Target, a DUF6894 domain-containing protein: MRYYFDIADDFLAVSDSEGTEYASLEVATKEAIIAVTSIARDVFTSKGSQVTVTVRNEDRPLFEMTVRMARRQLD

Starting nanobody, numbered sequentially along the chain: QVQLQESGGGLVQAGGSLRLSCAASGSILVIFVMGWYRQAPGKEREFVATIAISGSTNYADSVKGRFTISRDNAKNTVYLQMNSLKPEDTAVYYCAVRSLTRGGGLEYGRYWGQGTQVTVSS

Structure prediction before any mutation:
């Protein structure tokens, strides 16, 4: 089945128009987790604090996952 | 951009083996899919194999059991091990990737290599 990963961070967003064929939602979910965590490293080192992936199939949005970083100053 | 550099093509006897390589470089955040496509003279470009970032693979029926795709995520490199080659496998083999890049903006893209010739003699 074809799944689409829309990406948004603090600065920009992009929609996935082509998508990727995966054997199952379980596989697509693992792929999305790897992608969003890889993107998060770049975002956080560029002064961002959040990145979200929205997973869609051809019919509808299924779910979204967000990686957030928060920094609290200590004594 | 993404630049793709293919290598490993050549002339081989039927029944022989070749290993293709393709390295991706550029302003890449993630490469979702790496793959190989081929085009024989006078024919449409056709799918051969793909591999996702997790290692999940997909093969054309005509190459299943003979070809193995793999990737090295640290090197952004995809490989195609081609065994039991047949004259029908003769084609230009193209590397392709589907990636997310950060340059002037956040962009999806599909990028193609220049192709490498594989010739299988009978």
């Amino acid at each position: 089945m074809r799944y689409y990963f829309d990406i948004a961070d603090d600065f920009l967003a992009v929609s996935d128009s082509e998508g990727t064929e995966y054997a199952s939602l379980e596989v697509a979910t693992k792929e999305a987790i790897i992608a969003v965590t890889s993107i998060a490293r770049d975002v956080f080192t560029s002064k961002g604090s959040q990145v979200t992936v929205t997973v869609r199939n051809e019919d509808r949005p299924l779910f979204e996952m967000t990686v957030r970083m928060a920094r609290r100053q200590l004594d | 951009q993404v630049q793709l550099q293919e290598s490993g093509g050549g002339l081989v006897q039927a029944g022989g083996s070749l290993r293709l390589s393709c390295a991706a470089s550029g302003s890449i955040l993630v490469i979702f899919v790496m793959g190989w496509y081929r085009q024989a003279p006078g024919k449409e470009r056709e799918f051969v194999a793909t591999i996702a970032i997790s290692g999940s693979t997909n093969y054309a029926d005509s190459v299943k059991g003979r070809f193995t795709i793999s990737r090295d995520n640290a090197k952004n490199t995809v490989y195609l091990q081609m065994n039991s080659l047949k004259p029908e496998d003769t084609a230009v083999y193209y590397c392709a990737v589907r990636s997310l890049t950060r340059g002037g903006g956040l962009e999806y893209g599909r990028y193609w290599g220049q192709g490498t010739q594989v010739t299988v003699s009978s």

All structures and binding effects described here are computed predictions, not measurements.

## Mutant 1: L100S

L100S, in CDR3, is predicted to impair binding severely. Leu100 rests against target Ile7 and Ile39, bridging a strand and a helix, and with serine there is no reliable model of the complex. A small polar side chain probably leaves this hydrophobic patch uncovered.

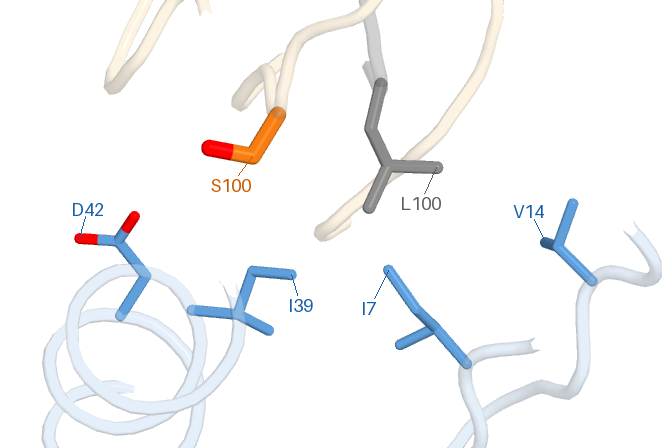
L100S beside target Ile7, Val14, Ile39 and Asp42, with the old side chain gray, the new one orange and target residues blue. Each close-up shows one of several predicted models, with close polar atoms joined by dashes; the text counts only contacts that most of the models share.

## Mutant 2: R98T

With R98T, also in CDR3, predicted affinity falls sharply. Arg98 forms salt bridges with target Asp16 and Glu18 and a hydrogen bond to Thr20. The mutant cannot be placed with confidence, plausibly because threonine has neither the charge nor the reach to engage this acidic loop.

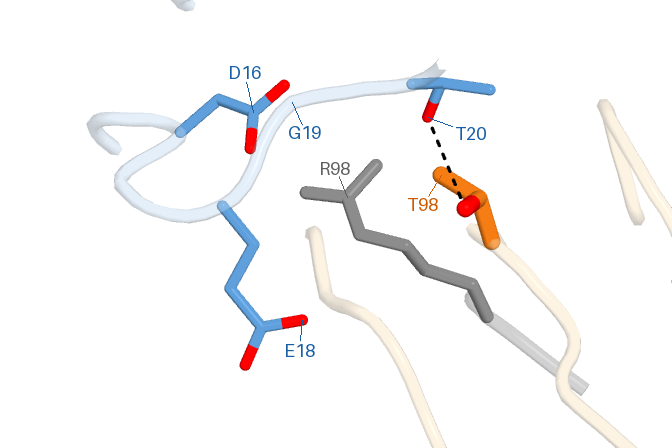
R98T beside target Asp16, Glu18, Gly19 and Thr20.

## Mutant 3: Y108V + R110H

The CDR3 pair Y108V + R110H ranks far worse than the starting design. Tyr108 hydrogen-bonds to the backbone of target Phe5 and lies along Val14, Ser15 and Asp16, while the binder's Arg110 pairs with target Glu18. No dependable binding mode remains. Losing either the aromatic side chain or the positive charge could be responsible.

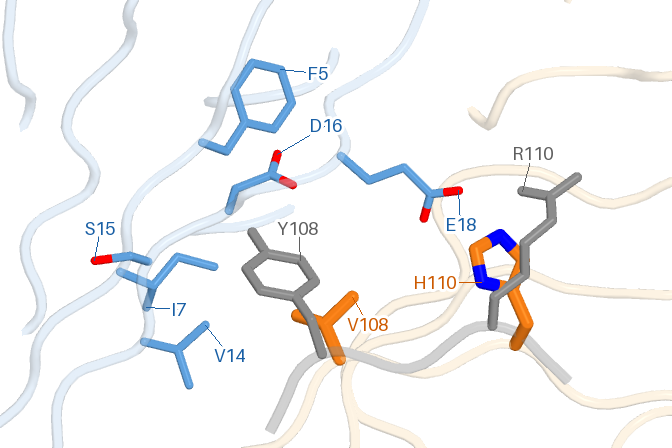
Y108V + R110H near target Phe5, Val14, Asp16 and Glu18.

## Mutant 4: L106I + Y108K

For L106I + Y108K, the predicted effect is negative. Leu106, in CDR3, covers target Ile7, Leu12, Ala13 and Val14. Isoleucine branches differently, and lysine cannot reproduce the flat ring of the binder's Tyr108. Either might disturb the fit, but the mutant's placement is too uncertain to tell.

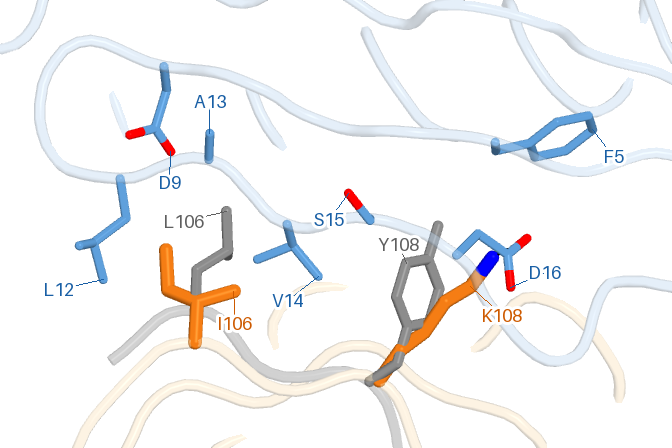
L106I + Y108K near target Phe5, Leu12, Ala13, Val14 and Asp16.

## Mutant 5: R98K

R98K is predicted to improve binding. Lysine keeps the salt bridge with target Asp16 and the hydrogen bond to Thr20, gives up Glu18, and gains a hydrogen bond to the backbone of Gly19. Together with R98T, this suggests that the loop favors a long, positive side chain, with lysine's compact tip fitting best. This mutant becomes the best design so far.

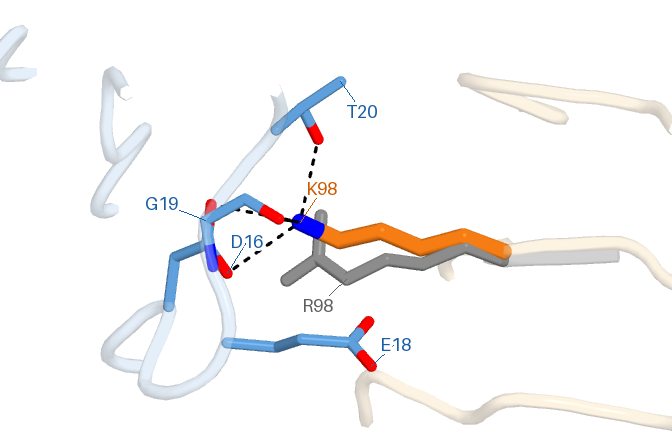
R98K beside target Asp16, Glu18, Gly19 and Thr20.

## Mutant 6: I53L

With I53L, in CDR2, predicted affinity rises. Both residues make a backbone hydrogen bond to target Glu31 and touch Ile34, but leucine also reaches Ala35. Branching one carbon farther from the backbone seems to suit this nonpolar face of the helix. The swap is carried forward with R98K.

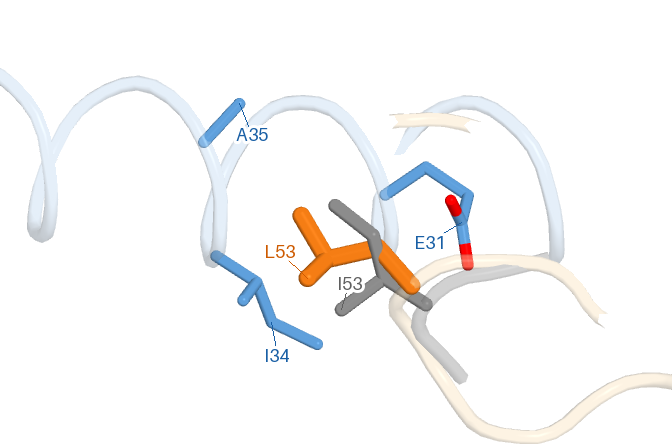
I53L beside target Glu31, Ile34 and Ala35.

## Mutant 7: V30P + G105L

V30P + G105L ranks far worse than the best design so far. In CDR1, Val30 touches target Ala35 and Ile39, whereas proline retains only Ile39. CDR3 position 105 merely grazes target Leu12 as either residue. Elsewhere, the binder's Ser54 and Leu106 lose their packing against target Lys30 and Ala13, respectively. Adding proline and removing glycine both restrict the backbone, so either may distort a loop.

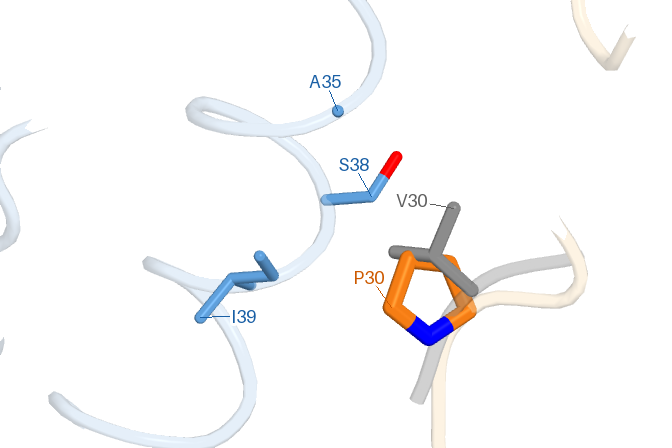
V30P beside target Ala35, Ser38 and Ile39.

## Mutant 8: A52Y + R102K

For A52Y + R102K, the predicted effect is positive. Ala52, in CDR2, scarcely reaches target Tyr22 and Glu31; tyrosine settles against both and hydrogen-bonds to the backbone of Glu21. In CDR3, Lys102 keeps arginine's salt bridge with target Asp42 but not that with Asp9. The binder's Ser54 and Leu106 also lose packing against target Glu31 and Ile7, respectively. The space filled by tyrosine may outweigh these losses, although neither swap is tested alone. Both are carried forward.

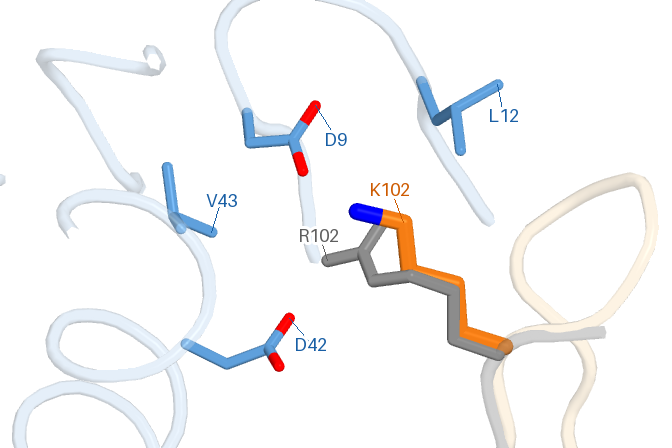
R102K beside target Asp9, Leu12, Asp42 and Val43.

## Mutant 9: V30S + Y108F

V30S + Y108F is predicted to impair binding greatly. Ser30 still touches target Ile39, but offers it a polar group. Phe108 preserves the ring's contacts and adds target Ile7, yet lacks the hydrogen bond to the Phe5 backbone. Either change could account for the decline.

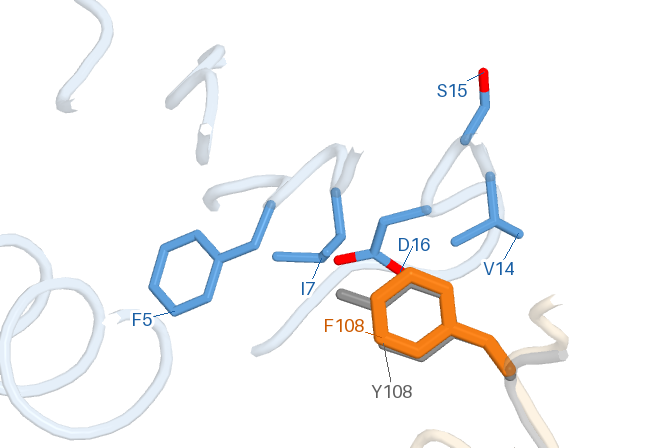
Y108F beside target Phe5, Ile7, Val14, Ser15 and Asp16.

## Mutant 10: S56H + R110I

With S56H + R110I, predicted affinity falls steeply. The nanobody adopts a different orientation: CDR2 position 56, which only brushes target Glu31 as serine, meets Ser46 and Lys47 as histidine. The binder's Ile110 loses the salt bridge with target Glu18 and finds no stable partner. The histidine contacts therefore probably reflect a displaced binder rather than an extended interface.

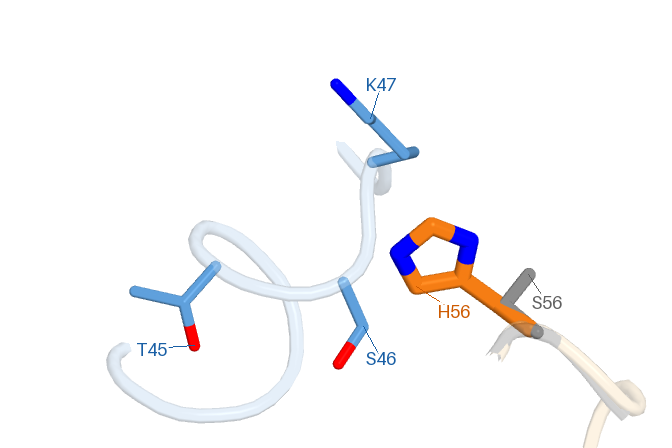
S56H near target Thr45, Ser46 and Lys47, with the old binder superimposed on the new pose.

## Mutant 11: L100T + Y108H

L100T + Y108H ranks far worse. Thr100 leaves target Ile7 and Ile39 and only skims Val14. His108 keeps the hydrogen bond to target Phe5, trading Ser15 for Ile7. The binder's Leu29 gains target Ile39, but packing against target Lys30 and Ala13 is lost. By analogy with L100S, removing leucine is a likely cost, though histidine may contribute.

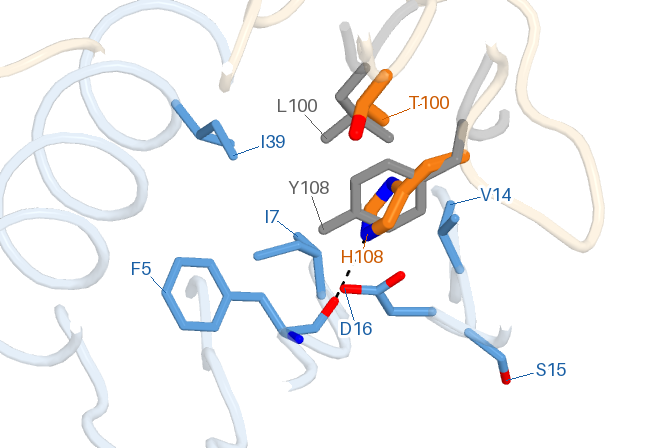
L100T + Y108H near target Phe5, Ile7, Val14 and Ile39.

## Mutant 12: L53Y

For L53Y, the predicted effect is strongly negative. Tyr53 abandons target Glu31, Ile34 and Ala35 for Leu12 as the nanobody shifts, and its neighbor Ser54 loses target Lys30. The ring appears too bulky for leucine's place on the helix.

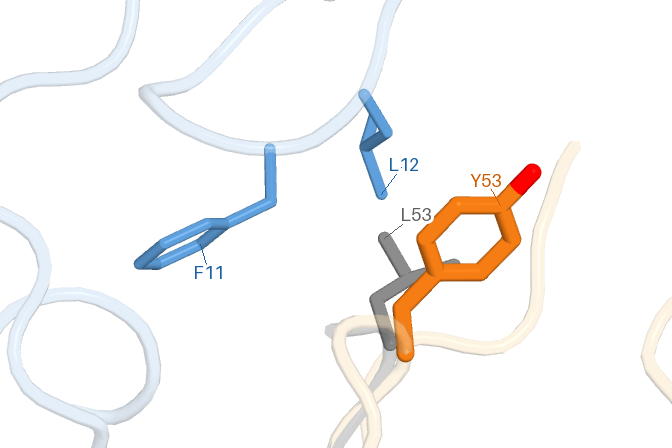
L53Y near target Phe11 and Leu12, with the old binder superimposed on the new pose.

## Mutant 13: G104L + E107V

G104L + E107V leaves predicted affinity essentially unchanged. Position 104 hardly meets target Leu12 before or after, and position 107 loses only a marginal contact with target Val14. Both CDR3 residues seem too peripheral for added hydrophobicity to help, and neither swap is kept.

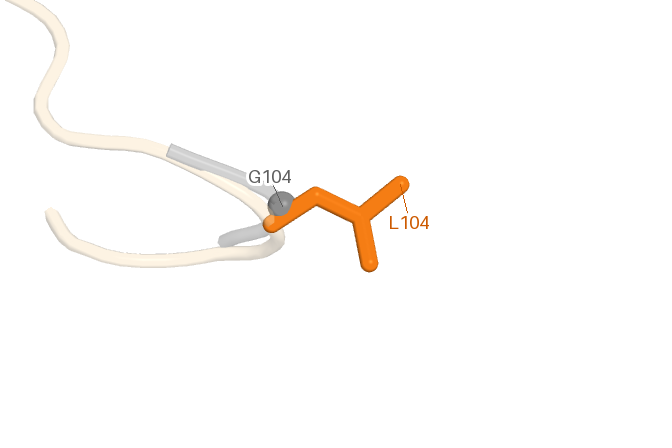
G104L, with no target residue near enough to draw.

## Mutant 14: S54T

S54T, in CDR2, is predicted to impair binding severely. Threonine retains serine's contact with target Lys30 and both hydrogen bonds to Glu31. It also packs against Glu31, while the binder's Tyr52 ceases to. The extra methyl group may crowd the site, but these modest changes do not explain so large an effect.

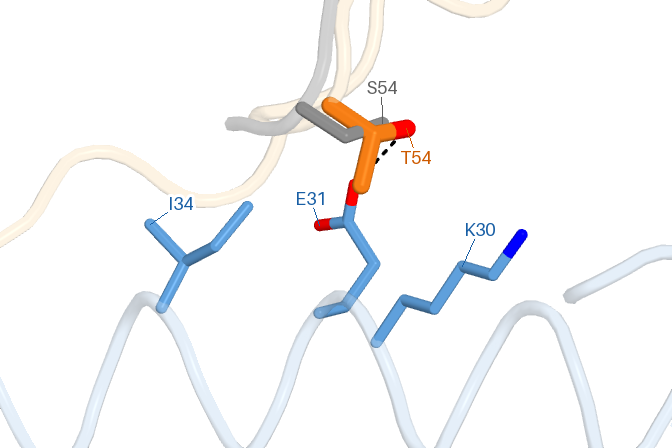
S54T beside target Lys30, Glu31 and Ile34.

## Mutant 15: L53R + R110I

With L53R + R110I, predicted affinity falls sharply, and no trustworthy complex emerges. One swap puts a charge where leucine meets target Ile34 and Ala35; the other removes the charge that pairs with target Glu18. Both are plausible mismatches, and their effects cannot be separated.

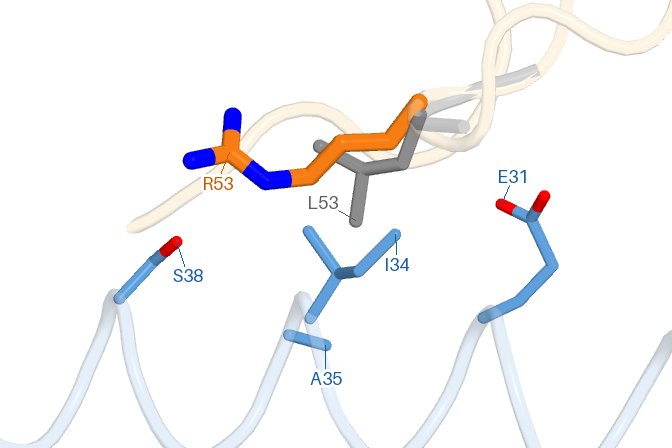
L53R near target Glu31, Ile34, Ala35 and Ser38, with the mutant superimposed on the earlier design's pose.

## Mutant 16: L53A + Y108F

L53A + Y108F ranks far worse than the best design so far. Ala53 keeps the backbone hydrogen bond to target Glu31 but no longer reaches Ile34 or Ala35. The binder's Phe108 again gains target Ile7 and loses the bond to Phe5, so two separate anchors may be weakened together.

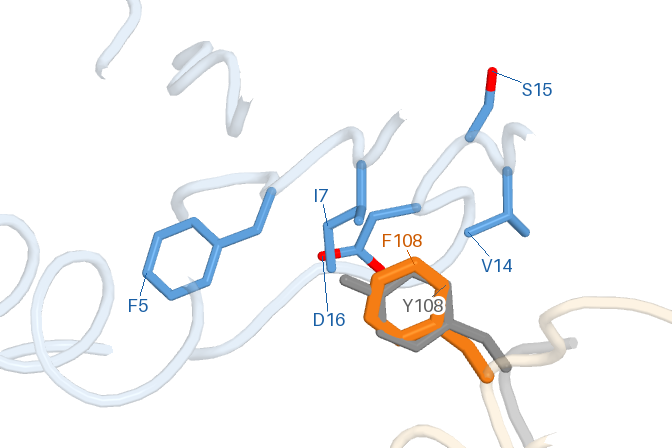
Y108F among target Phe5, Ile7, Val14, Ser15 and Asp16.

## Mutant 17: L53A

For L53A alone, the predicted effect is negative, though less so than with Y108F. The same helix packing disappears, and the binder's Leu100 loses target Ile7. The milder outcome suggests that Y108F carries its own cost, probably through the missing hydroxyl and its hydrogen bond.

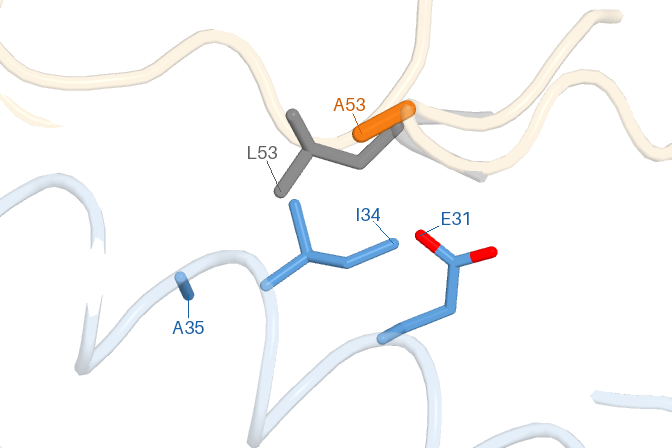
L53A beside target Glu31, Ile34 and Ala35.

## Mutant 18: L53N

L53N is predicted to impair binding greatly. The nanobody sits differently, with Asn53 leaving the helix to hydrogen-bond to target Asp9 and touch Leu12. Asparagine resembles leucine in shape, so its polarity is the likely problem.

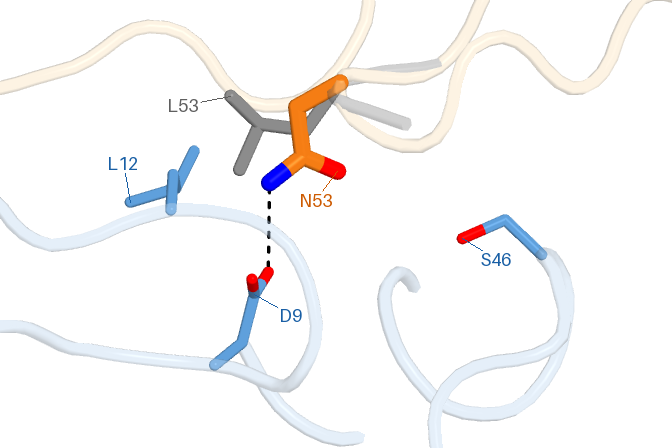
L53N near target Asp9, Leu12 and Ser46, with the old binder superimposed on the new pose.

## What the predictions favor

The best design overall is mutant 8, carrying A52Y + I53L + R98K + R102K. Its predicted binding is far better than that of the starting nanobody, and its interface is modelled with confidence.

Final sequence: QVQLQESGGGLVQAGGSLRLSCAASGSILVIFVMGWYRQAPGKEREFVATIYLSGSTNYADSVKGRFTISRDNAKNTVYLQMNSLKPEDTAVYYCAVKSLTKGGGLEYGRYWGQGTQVTVSS

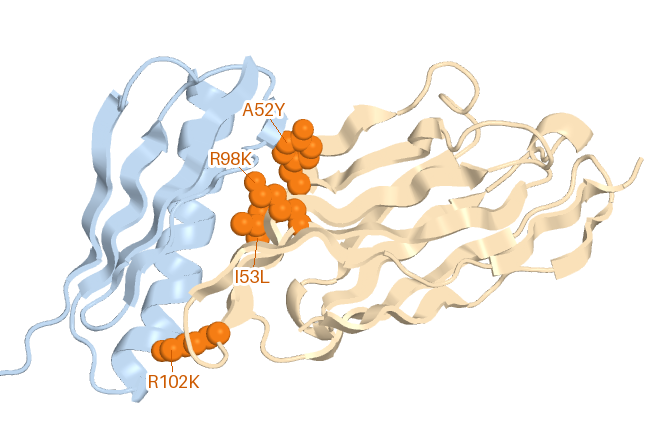
The final complex, with the target pale blue, the binder pale orange and side chains that differ from the start as orange spheres.

On the target's nonpolar surfaces, the predictions favor well-fitted leucines: binder Leu100 across target Ile7 and Ile39, and binder Leu53 against target Ile34 and Ala35. The binder's Val30, Phe32 and Leu106 extend this cover, though their individual contributions are untested.

At the acidic edges, the favored design pairs binder Lys98, Lys102 and Arg110 with target Asp16, Asp42 and Glu18, respectively; the evidence is most direct for Lys98. Its Tyr52 and Tyr108 each combine ring packing with a hydrogen bond to the target backbone, although Tyr52 shares its credit with Lys102. Beside target Glu31, binder position 54 prefers serine even to threonine.

The predictions argue against small, polar or bulky aromatic residues at binder position 53, short polar ones at 98 or 100, and probably any replacement of Tyr108. Extra hydrophobic bulk at the peripheral positions 104 and 107 brings no predicted gain.